The surface covered by the binder is a patch of strands and loops, with both nonpolar and charged side chains, on an IrrE N-terminal-like domain-containing protein from Companilactobacillus. The binder is a helical minibinder of 94 residues. All structures and binding effects here are inferred by computation, not observed in experiments.

Target sequence: MSDVTTYLLNYALDNHIGFELLNGIDSDWPSLAIPERNMMFINTNWYKQEELPMVVAHEIGHMLNGDSCYMYDKSGVGKINAESAANKVAIDLLLQYCKDYDIHFNSYIMFLQQFCIPLRYEYIAKRKMVVM

Starting binder: SKLSIAEKIEKAARLLDKEADLTGGKDAKRLRKNVKFLAKIIEAAAIAKGKPLSELTVEDVIEVLEKSGGGLSKSFLKKVKKLLKIVLKVVVAN

The two are predicted to dock like this:
């Protein structure tokens, strides 16, 4: 398990976030968070292992935000907002990891690429990294 | 008189093995782990939906799964729906 994934799971433990690590299940099964049960399920057999840190950070984001299955409406706007909010928390967690491990990037784009964060978050990452 | 959740999971896995004409080995172990995961998701989905297990539907569980971000592929949804129909039947039977 990578250092960043271990850091994120320790963060979850420190914040009383329940999790189960699932290995040996199908490699294309999504990870998910169910805040109502205080549980996130992480597929550690995920077929894109490089995405796993962002996957874990994203699910922690849902747990911290309390995102329920009733958050999205028929239009899907509630789900889009919940996903965006979870990703912003994930970016904060990954930046904190980098700060704690004295990891520096030549650009915010390289940070996004390292952690498989969608490029549409470049402005948010740029702002957060300038403050660091 | 009634099966525990663990016994229901094992029964569901055996029914799926028999239906898929699988023998022991790596594929059977993966199927059992997938079924165990689904059973945990079913229980969690019942809590999330505020429904008893006896009223929980495949659609209820799919809604919980779709919350996890990103779109679910059609092939994944077909596999999961087939498994859920069997697993829910076994889990709800009590």
């Amino acid at each position: 398990m990578s250092d960043v994934t271990t850091y994120l799971l320790n963060y979850a433990l420190d914040n009383h976030i329940g999790f189960e690590l699932l290995n040996g299940i199908d490699s294309d099964w999504p990870s998910l968070a169910i805040p109502e049960r205080n549980m996130m399920f992480i597929n550690t057999n995920w077929y894109k292992q490089e995405e796993l840190p962002m996957v874990v950070a994203h699910e922690i984001g849902h747990m911290l935000n309390g995102d329920s299955c009733y958050m999205y409406d028929k239009s899907g706007v509630g789900k889009i907002n919940a996903e965006s909010a979870a990703n912003k928390v994930a970016i904060d967690l990954l930046l904190q990891y980098c700060k704690d491990y004295d990891i520096h990037f030549n650009s915010y784009i390289m940070f996004l690429q390292q952690f498989c964060i969608p490029l549409r978050y470049e402005y948010i990452a740029k702002r957060k990294m300038v403050v660091m | 008189s009634k099966l525990s959740i663990a016994e229901k999971i094992e029964k569901a896995a055996r029914l799926l093995d028999k239906e898929a004409d699988l023998t022991g080995g790596k594929d059977a172990k993966r199927l059992r782990k997938n079924v165990k995961f689904l059973a945990k998701i079913i229980e969690a989905a019942a809590i999330a939906k505020g429904k008893p297990l006896s009223e929980l539907t495949v659609e209820d569980v799919i809604e919980v799964l779709e919350k996890s971000g990103g779109g679910l592929s059609k092939s994944f949804l077909k596999k999961v729906k087939k498994l859920l129909k069997i697993v829910l039947k076994v889990v709800v039977a009590n």

Each trial edits the current lead, initially the starting binder, and is compared with it. Residues belong to the binder unless marked as the target's.

Problem 1. What follows from R30->Y, F37->H, A44->L and I47->V, all on helix 2?

Solution. The design ranks far lower, with no reliable pose. In the lead, R30 lies against target I25 and D26, A44 against target I34 and R37, and I47 against target E36. F37 nestles among target L22, I25, W29 and F41. Polar histidine may suit that nonpolar cluster poorly, but no edit is isolated.

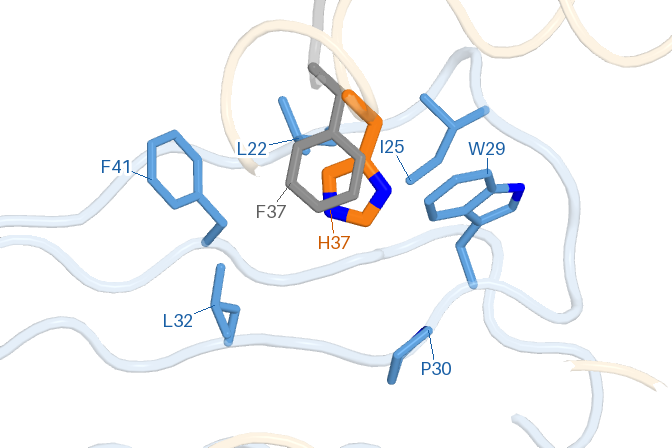
F37->H near target L22, I25, W29 and F41, with the old side chain gray, the new one orange and target residues blue. Throughout, dashed lines are the polar contacts of just the one model drawn; some don't hold up in repeat predictions, and the text doesn't count them.

Problem 2. How does S68->M on helix 3 fare?

Solution. Predicted binding is weaker. Methionine keeps serine's contact with target L32 and reaches target C69, but K40, I41 and A44 lose packing against target E20, F41 and R37, respectively. The local gain may unsettle helix 2.

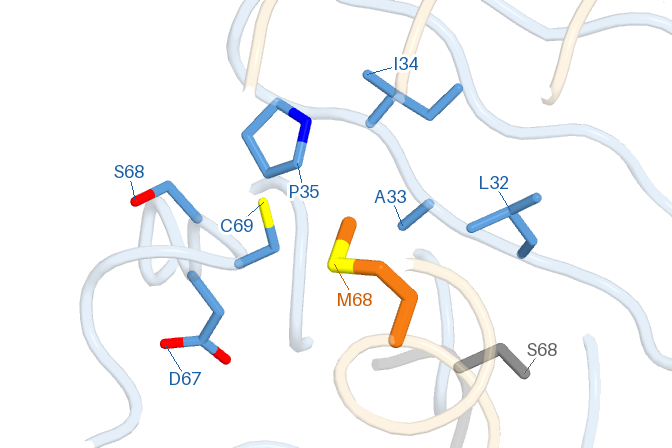
S68->M near target L32 and C69.

Problem 3. What do L38->N, A48->L, E66->S and K79->H do together?

Solution. They are expected to reduce affinity sharply, and the pose becomes uncertain. L38 originally touches target W29, A48 touches target E36, and E66's backbone bonds to target K79. The binder's own K79 pairs with target D26 and D28. Losing nonpolar packing or positive charge could each contribute.

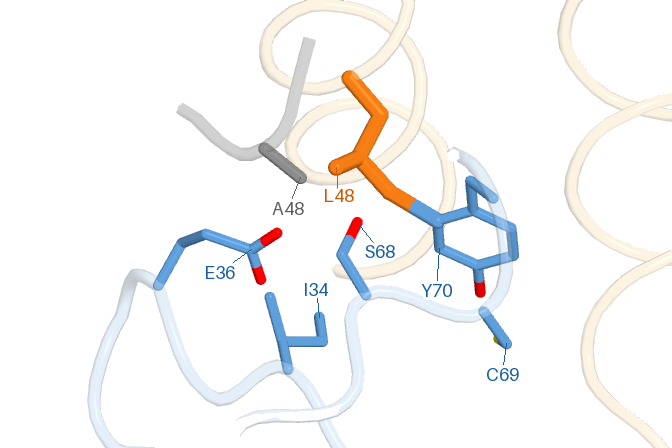
A48->L near target E36 and C69.

Problem 4. What does I47->V do alone?

Solution. The ranking is essentially unchanged, and the lead stays. The shorter side chain meets target R37 instead of E36, while I41 loses target F41. This edit alone is unlikely to explain trial 1.

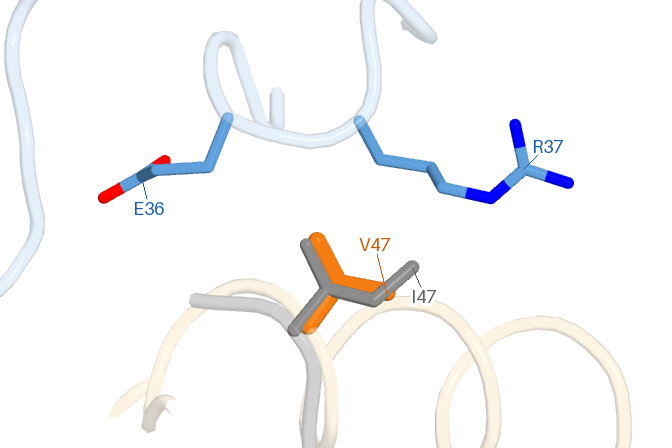
I47->V near target E36 and R37.

Problem 5. How does F37->N with K67->L compare?

Solution. It is a much poorer predicted binder, without a dependable pose. Asparagine removes the ring from the target's nonpolar cluster, and leucine cannot reproduce K67's salt bridge to target E36. Either could matter.

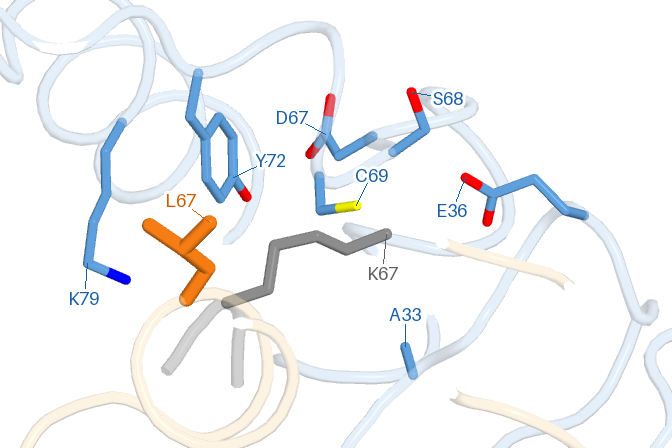
K67->L near target E36, S68 and C69.

Problem 6. What happens when F37->N accompanies K49->R, S68->T and F76->V?

Solution. This also ranks far lower, and no pose can be trusted. The edits touch K49's contact with target Y70 and S68's with target L32. They also remove both F37 and helix 4's F76, the rings flanking target W29, a plausible but unisolated cause.

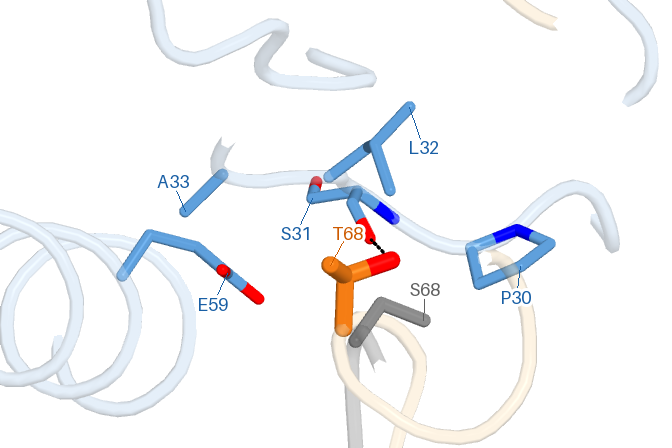
S68->T near target L32 and A33.

Problem 7. What is the effect of R30->M, A44->F, S68->N and the loop edit G70->A?

Solution. Predicted binding is far weaker, with no clear pose. Methionine removes a positive charge beside target D26, and phenylalanine could crowd target I34 and R37. S68 originally meets target L32, while G70 only grazes target E83. The cause remains open.

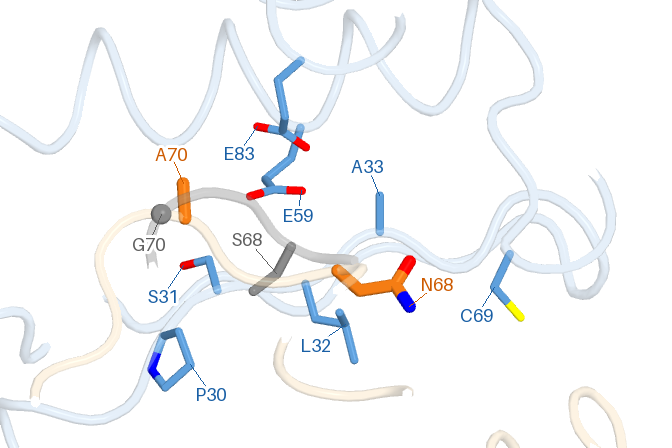
S68->N and G70->A near target L32, C69 and E83.

Problem 8. How do F37->Y and K67->D fare?

Solution. The pair is expected to enhance affinity and becomes the current lead. Tyrosine preserves the ring's packing and adds a hydrogen bond to the backbone of target P30. D67 trades the salt bridge with target E36 for bridges to target K74 and K79. K33 and K36 also gain bridges, to target D26 and E20. Neither edit can take sole credit.

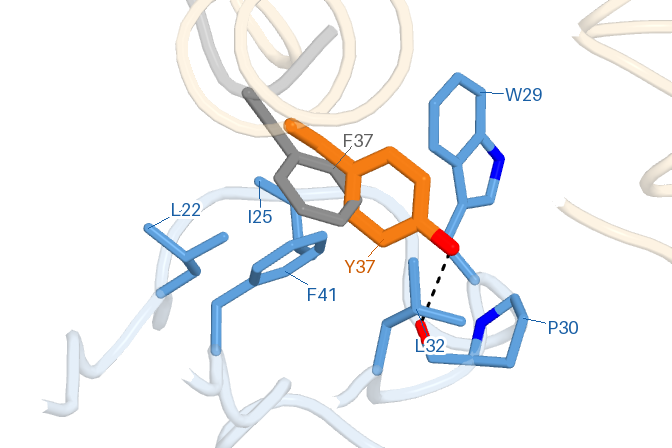
F37->Y near target L22, W29, P30 and F41.

Problem 9. What does N34->M on helix 2 do?

Solution. It is predicted to bind worse. Asparagine lies against target I25 and W29 and hydrogen-bonds to the side chain and backbone of target D26. Methionine only brushes target I25 and D26, and K33 loses its bridge to target D26. In this setting, polar bonds appear to be lost without enough packing in return.

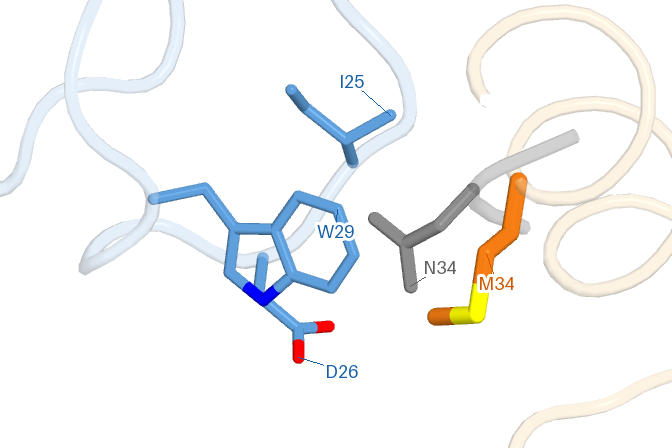
N34->M near target I25, D26 and W29.

Problem 10. What if N34->M comes with K33->Q, K40->Y and S68->K?

Solution. The combination ranks higher and becomes the current lead. The pose shifts. Q33 gives up lysine's bridge to target D26 but hydrogen-bonds to the backbone of target N23, G24 and I25. M34 now rests against target I25 and W29. Y40 extends lysine's contact with target F41 across target I34, R37 and M39, and K68 pairs with target E36. The gain belongs to the set.

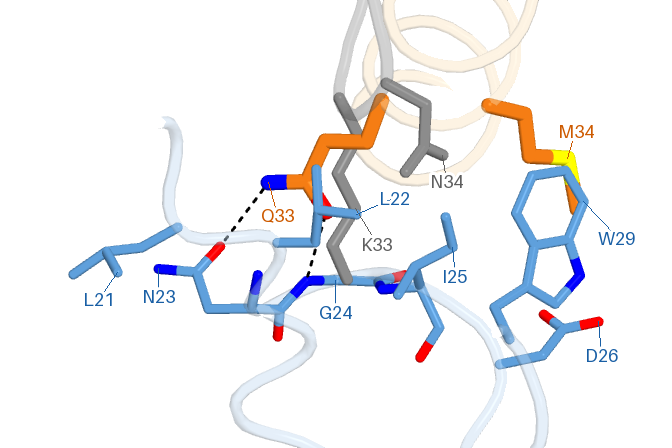
K33->Q and N34->M near target N23, G24, I25 and W29, with the old binder laid onto the new pose.

Problem 11. What does the reversal M34->N do?

Solution. Predicted binding is weaker. Asparagine touches the same target I25 and W29 without recovering its bonds to target D26, and Q33 loses a hydrogen bond to target N23. Methionine therefore helps here, although it hurt in trial 9. The preference seems to depend on neighbors and pose.

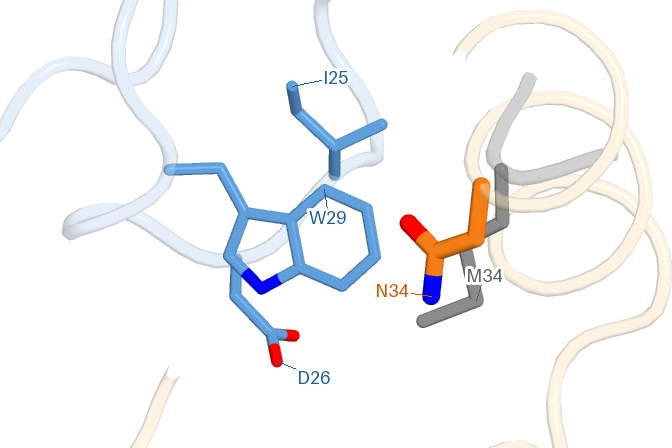
M34->N near target I25, D26 and W29.

Problem 12. How does Y37->R with K68->I compare?

Solution. It ranks far lower and has no convincing pose. Arginine replaces the ring lying among target L22, W29, L32 and F41 with a charged group, while isoleucine removes the bridge to target E36. Both are plausible costs.

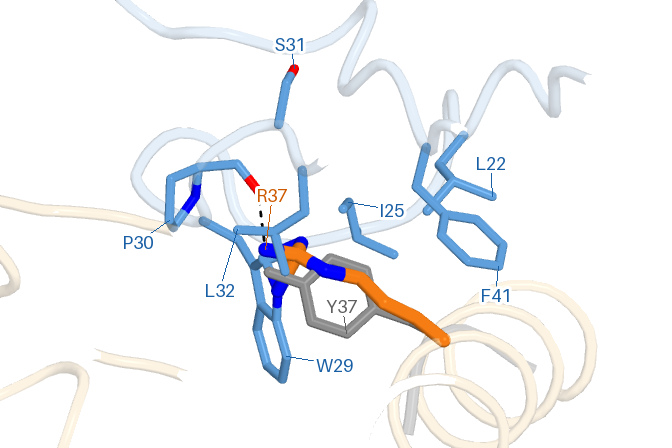
Y37->R near target L22, W29, L32 and F41.

Problem 13. What follows from Y37->K, E43->D, D67->V and L72->M?

Solution. The design is predicted to bind much worse. K37 retains tyrosine's partners, and D43 keeps the bridge to target R37. V67 loses aspartate's bonds to the backbone of target Y70 and M71, and M72 scarcely reaches target P30, which leucine covers. Their separate costs are unresolved.

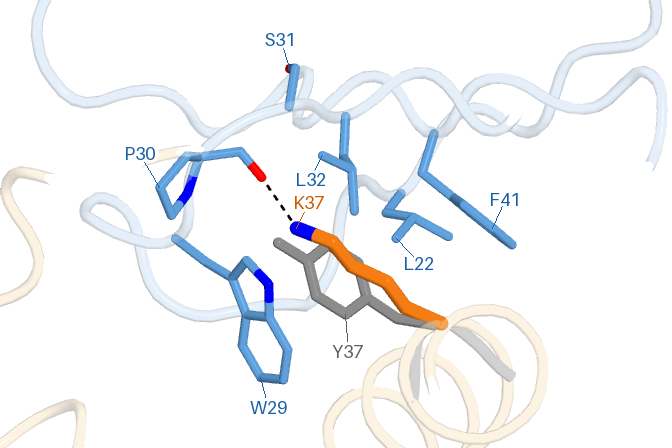
Y37->K near target W29, P30 and F41.

Problem 14. What does I42->V on helix 2 do?

Solution. It ranks about level, so the lead stays. Neither side chain makes steady contact with the target, which may explain the tolerance, although K68 loses its packing against target L32.

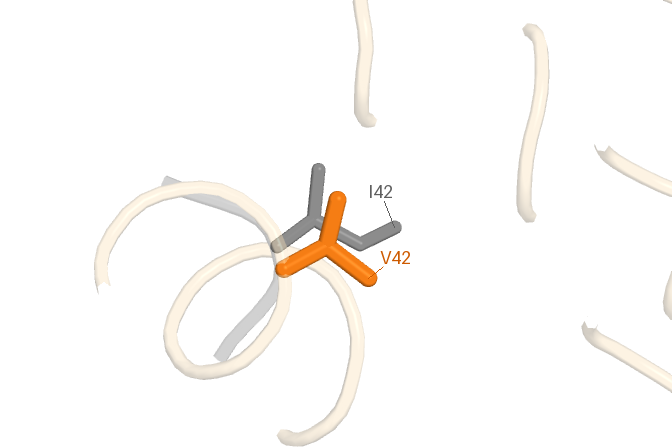
I42->V, with no target residue close enough to draw.

Problem 15. How do Y40->E, E66->P, D67->L and L72->A fare?

Solution. They are expected to reduce affinity greatly. E40 bridges to target R37 but loses target I34 and M39, and E43 loses its own bridge to that arginine. P66 reaches target L32, yet proline can distort helix 3. L67 loses aspartate's hydrogen bonds, and A72 no longer reaches target P30. The new contacts apparently cannot offset the losses.

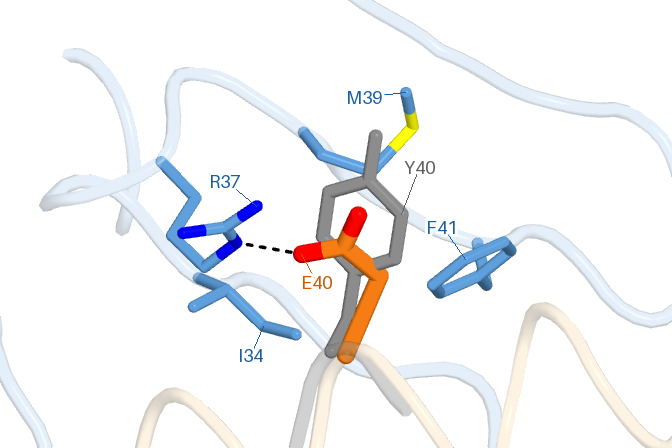
Y40->E near target I34, R37, M39 and F41.

Problem 16. What happens on restoring starting residues with Q33->K, Y40->K, D67->K and K68->S?

Solution. Predicted binding is far weaker, and the pose moves. K33 lacks glutamine's backbone bonds, and K40 trades broad packing for a bridge to target E20. K67 bonds to target C69 and Y72 instead of Y70 and M71, while S68 loses the bridge to target E36. The result supports the lead's residues as a group.

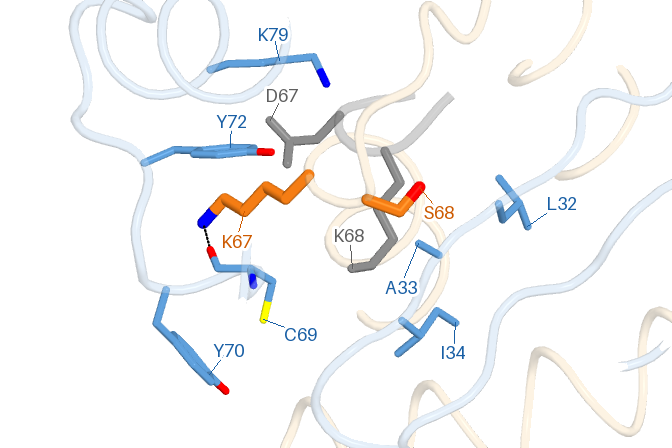
D67->K and K68->S near target L32, C69, Y70 and Y72.

Problem 17. What does Y37->K do alone?

Solution. It is a far poorer predicted binder. Lysine still touches target L22, W29, L32 and F41 and bonds to the backbone of target P30, so its partners do not explain the drop. Y40 and I41 do lose target I34. A flexible, charged chain probably fills this nonpolar site less well than a ring, which could account for much of trial 13.

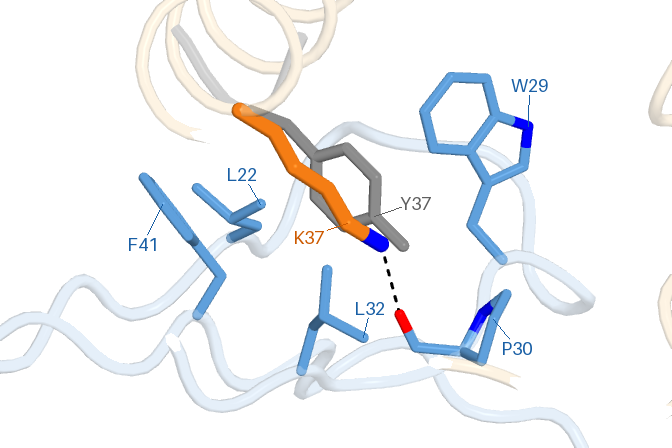
Y37->K near target L22, W29, L32 and F41.

Problem 18. What is the effect of A6->K, E63->D, E66->D and F76->R?

Solution. The design ranks lower, with a shifted pose. Position 6, on helix 1, stays clear of the target. D63 loses target M71, and D66 loses a faint contact with target K79. R76 exchanges packing against target W29 and P30 for a bridge to target D28, possibly a poor trade, though it is not isolated.

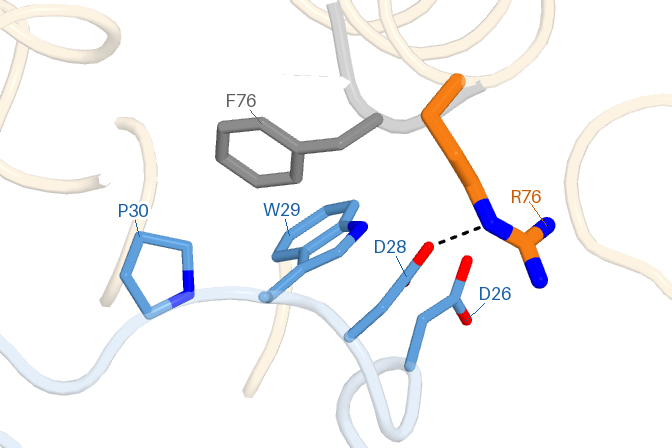
F76->R near target D28, W29 and P30.

Problem 19. What does A48->L on helix 2 do alone?

Solution. It is predicted to bind better and becomes the current lead. Leucine meets target C69 as alanine does, perhaps filling the space more fully. K26 replaces R30 in bridging to target D26, Y37 regains target I25, and K29 loses target N23. Trial 3's decline thus probably reflects its other edits or the earlier background.

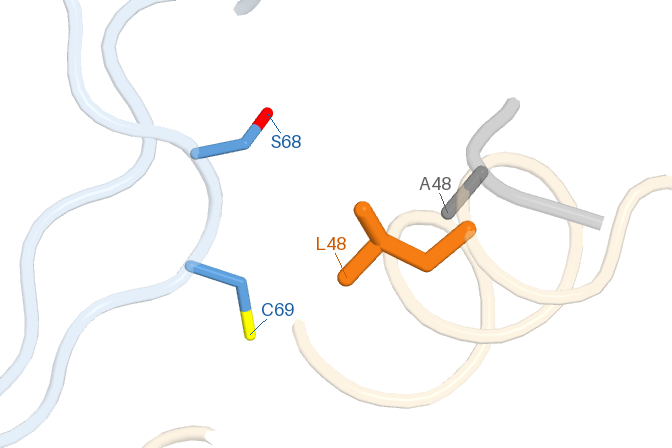
A48->L near target S68 and C69.

This lead is the best design overall and ranks far higher than the start, with a confidently modelled interface. It carries K33->Q, N34->M, F37->Y, K40->Y, A48->L, K67->D and S68->K.

Final binder: SKLSIAEKIEKAARLLDKEADLTGGKDAKRLRQMVKYLAYIIEAAAILKGKPLSELTVEDVIEVLEDKGGGLSKSFLKKVKKLLKIVLKVVVAN

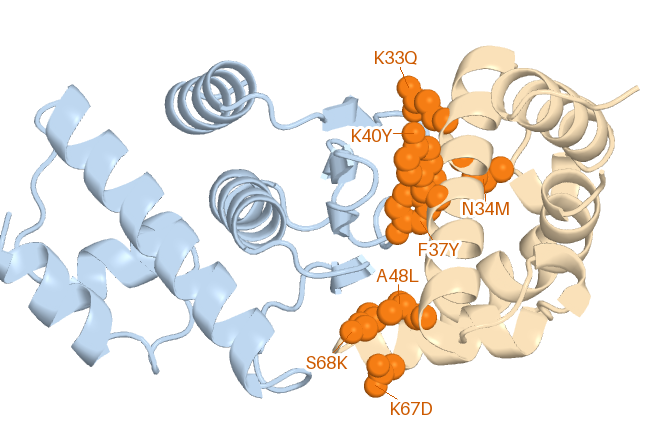
The final complex, with the target pale blue, the binder pale orange and side chains that differ from the start as orange spheres.

The predictions favor an aromatic side chain at binder position 37, with tyrosine filling the cluster of target L22, I25, W29, L32 and F41 and bonding to the backbone of target P30. Nonpolar M34, L38, F76, V80 and L83 surround target W29, while L72 covers target P30 and I41 meets target L32. Y40 spreads across target R37, M39 and F41, and leucine is preferred to alanine at 48, beside target C69.

Around this core, the favored design places Q33 along the target's N23 and G24 backbone, K26 and K79 at target D26, K36 at target E20, and E43 at target R37. D67 and K68 are supported only in combination with other edits, and their salt bridges do not persist in the final model.

The predictions argue most clearly against lysine at 37 and, less directly, against other replacements that give up its six-membered ring or trade packing for a salt bridge at 40 or 76. Methionine at 68 is disfavored in the starting pose, and methionine at 34 is favored only alongside the edits that accompany it in the final design.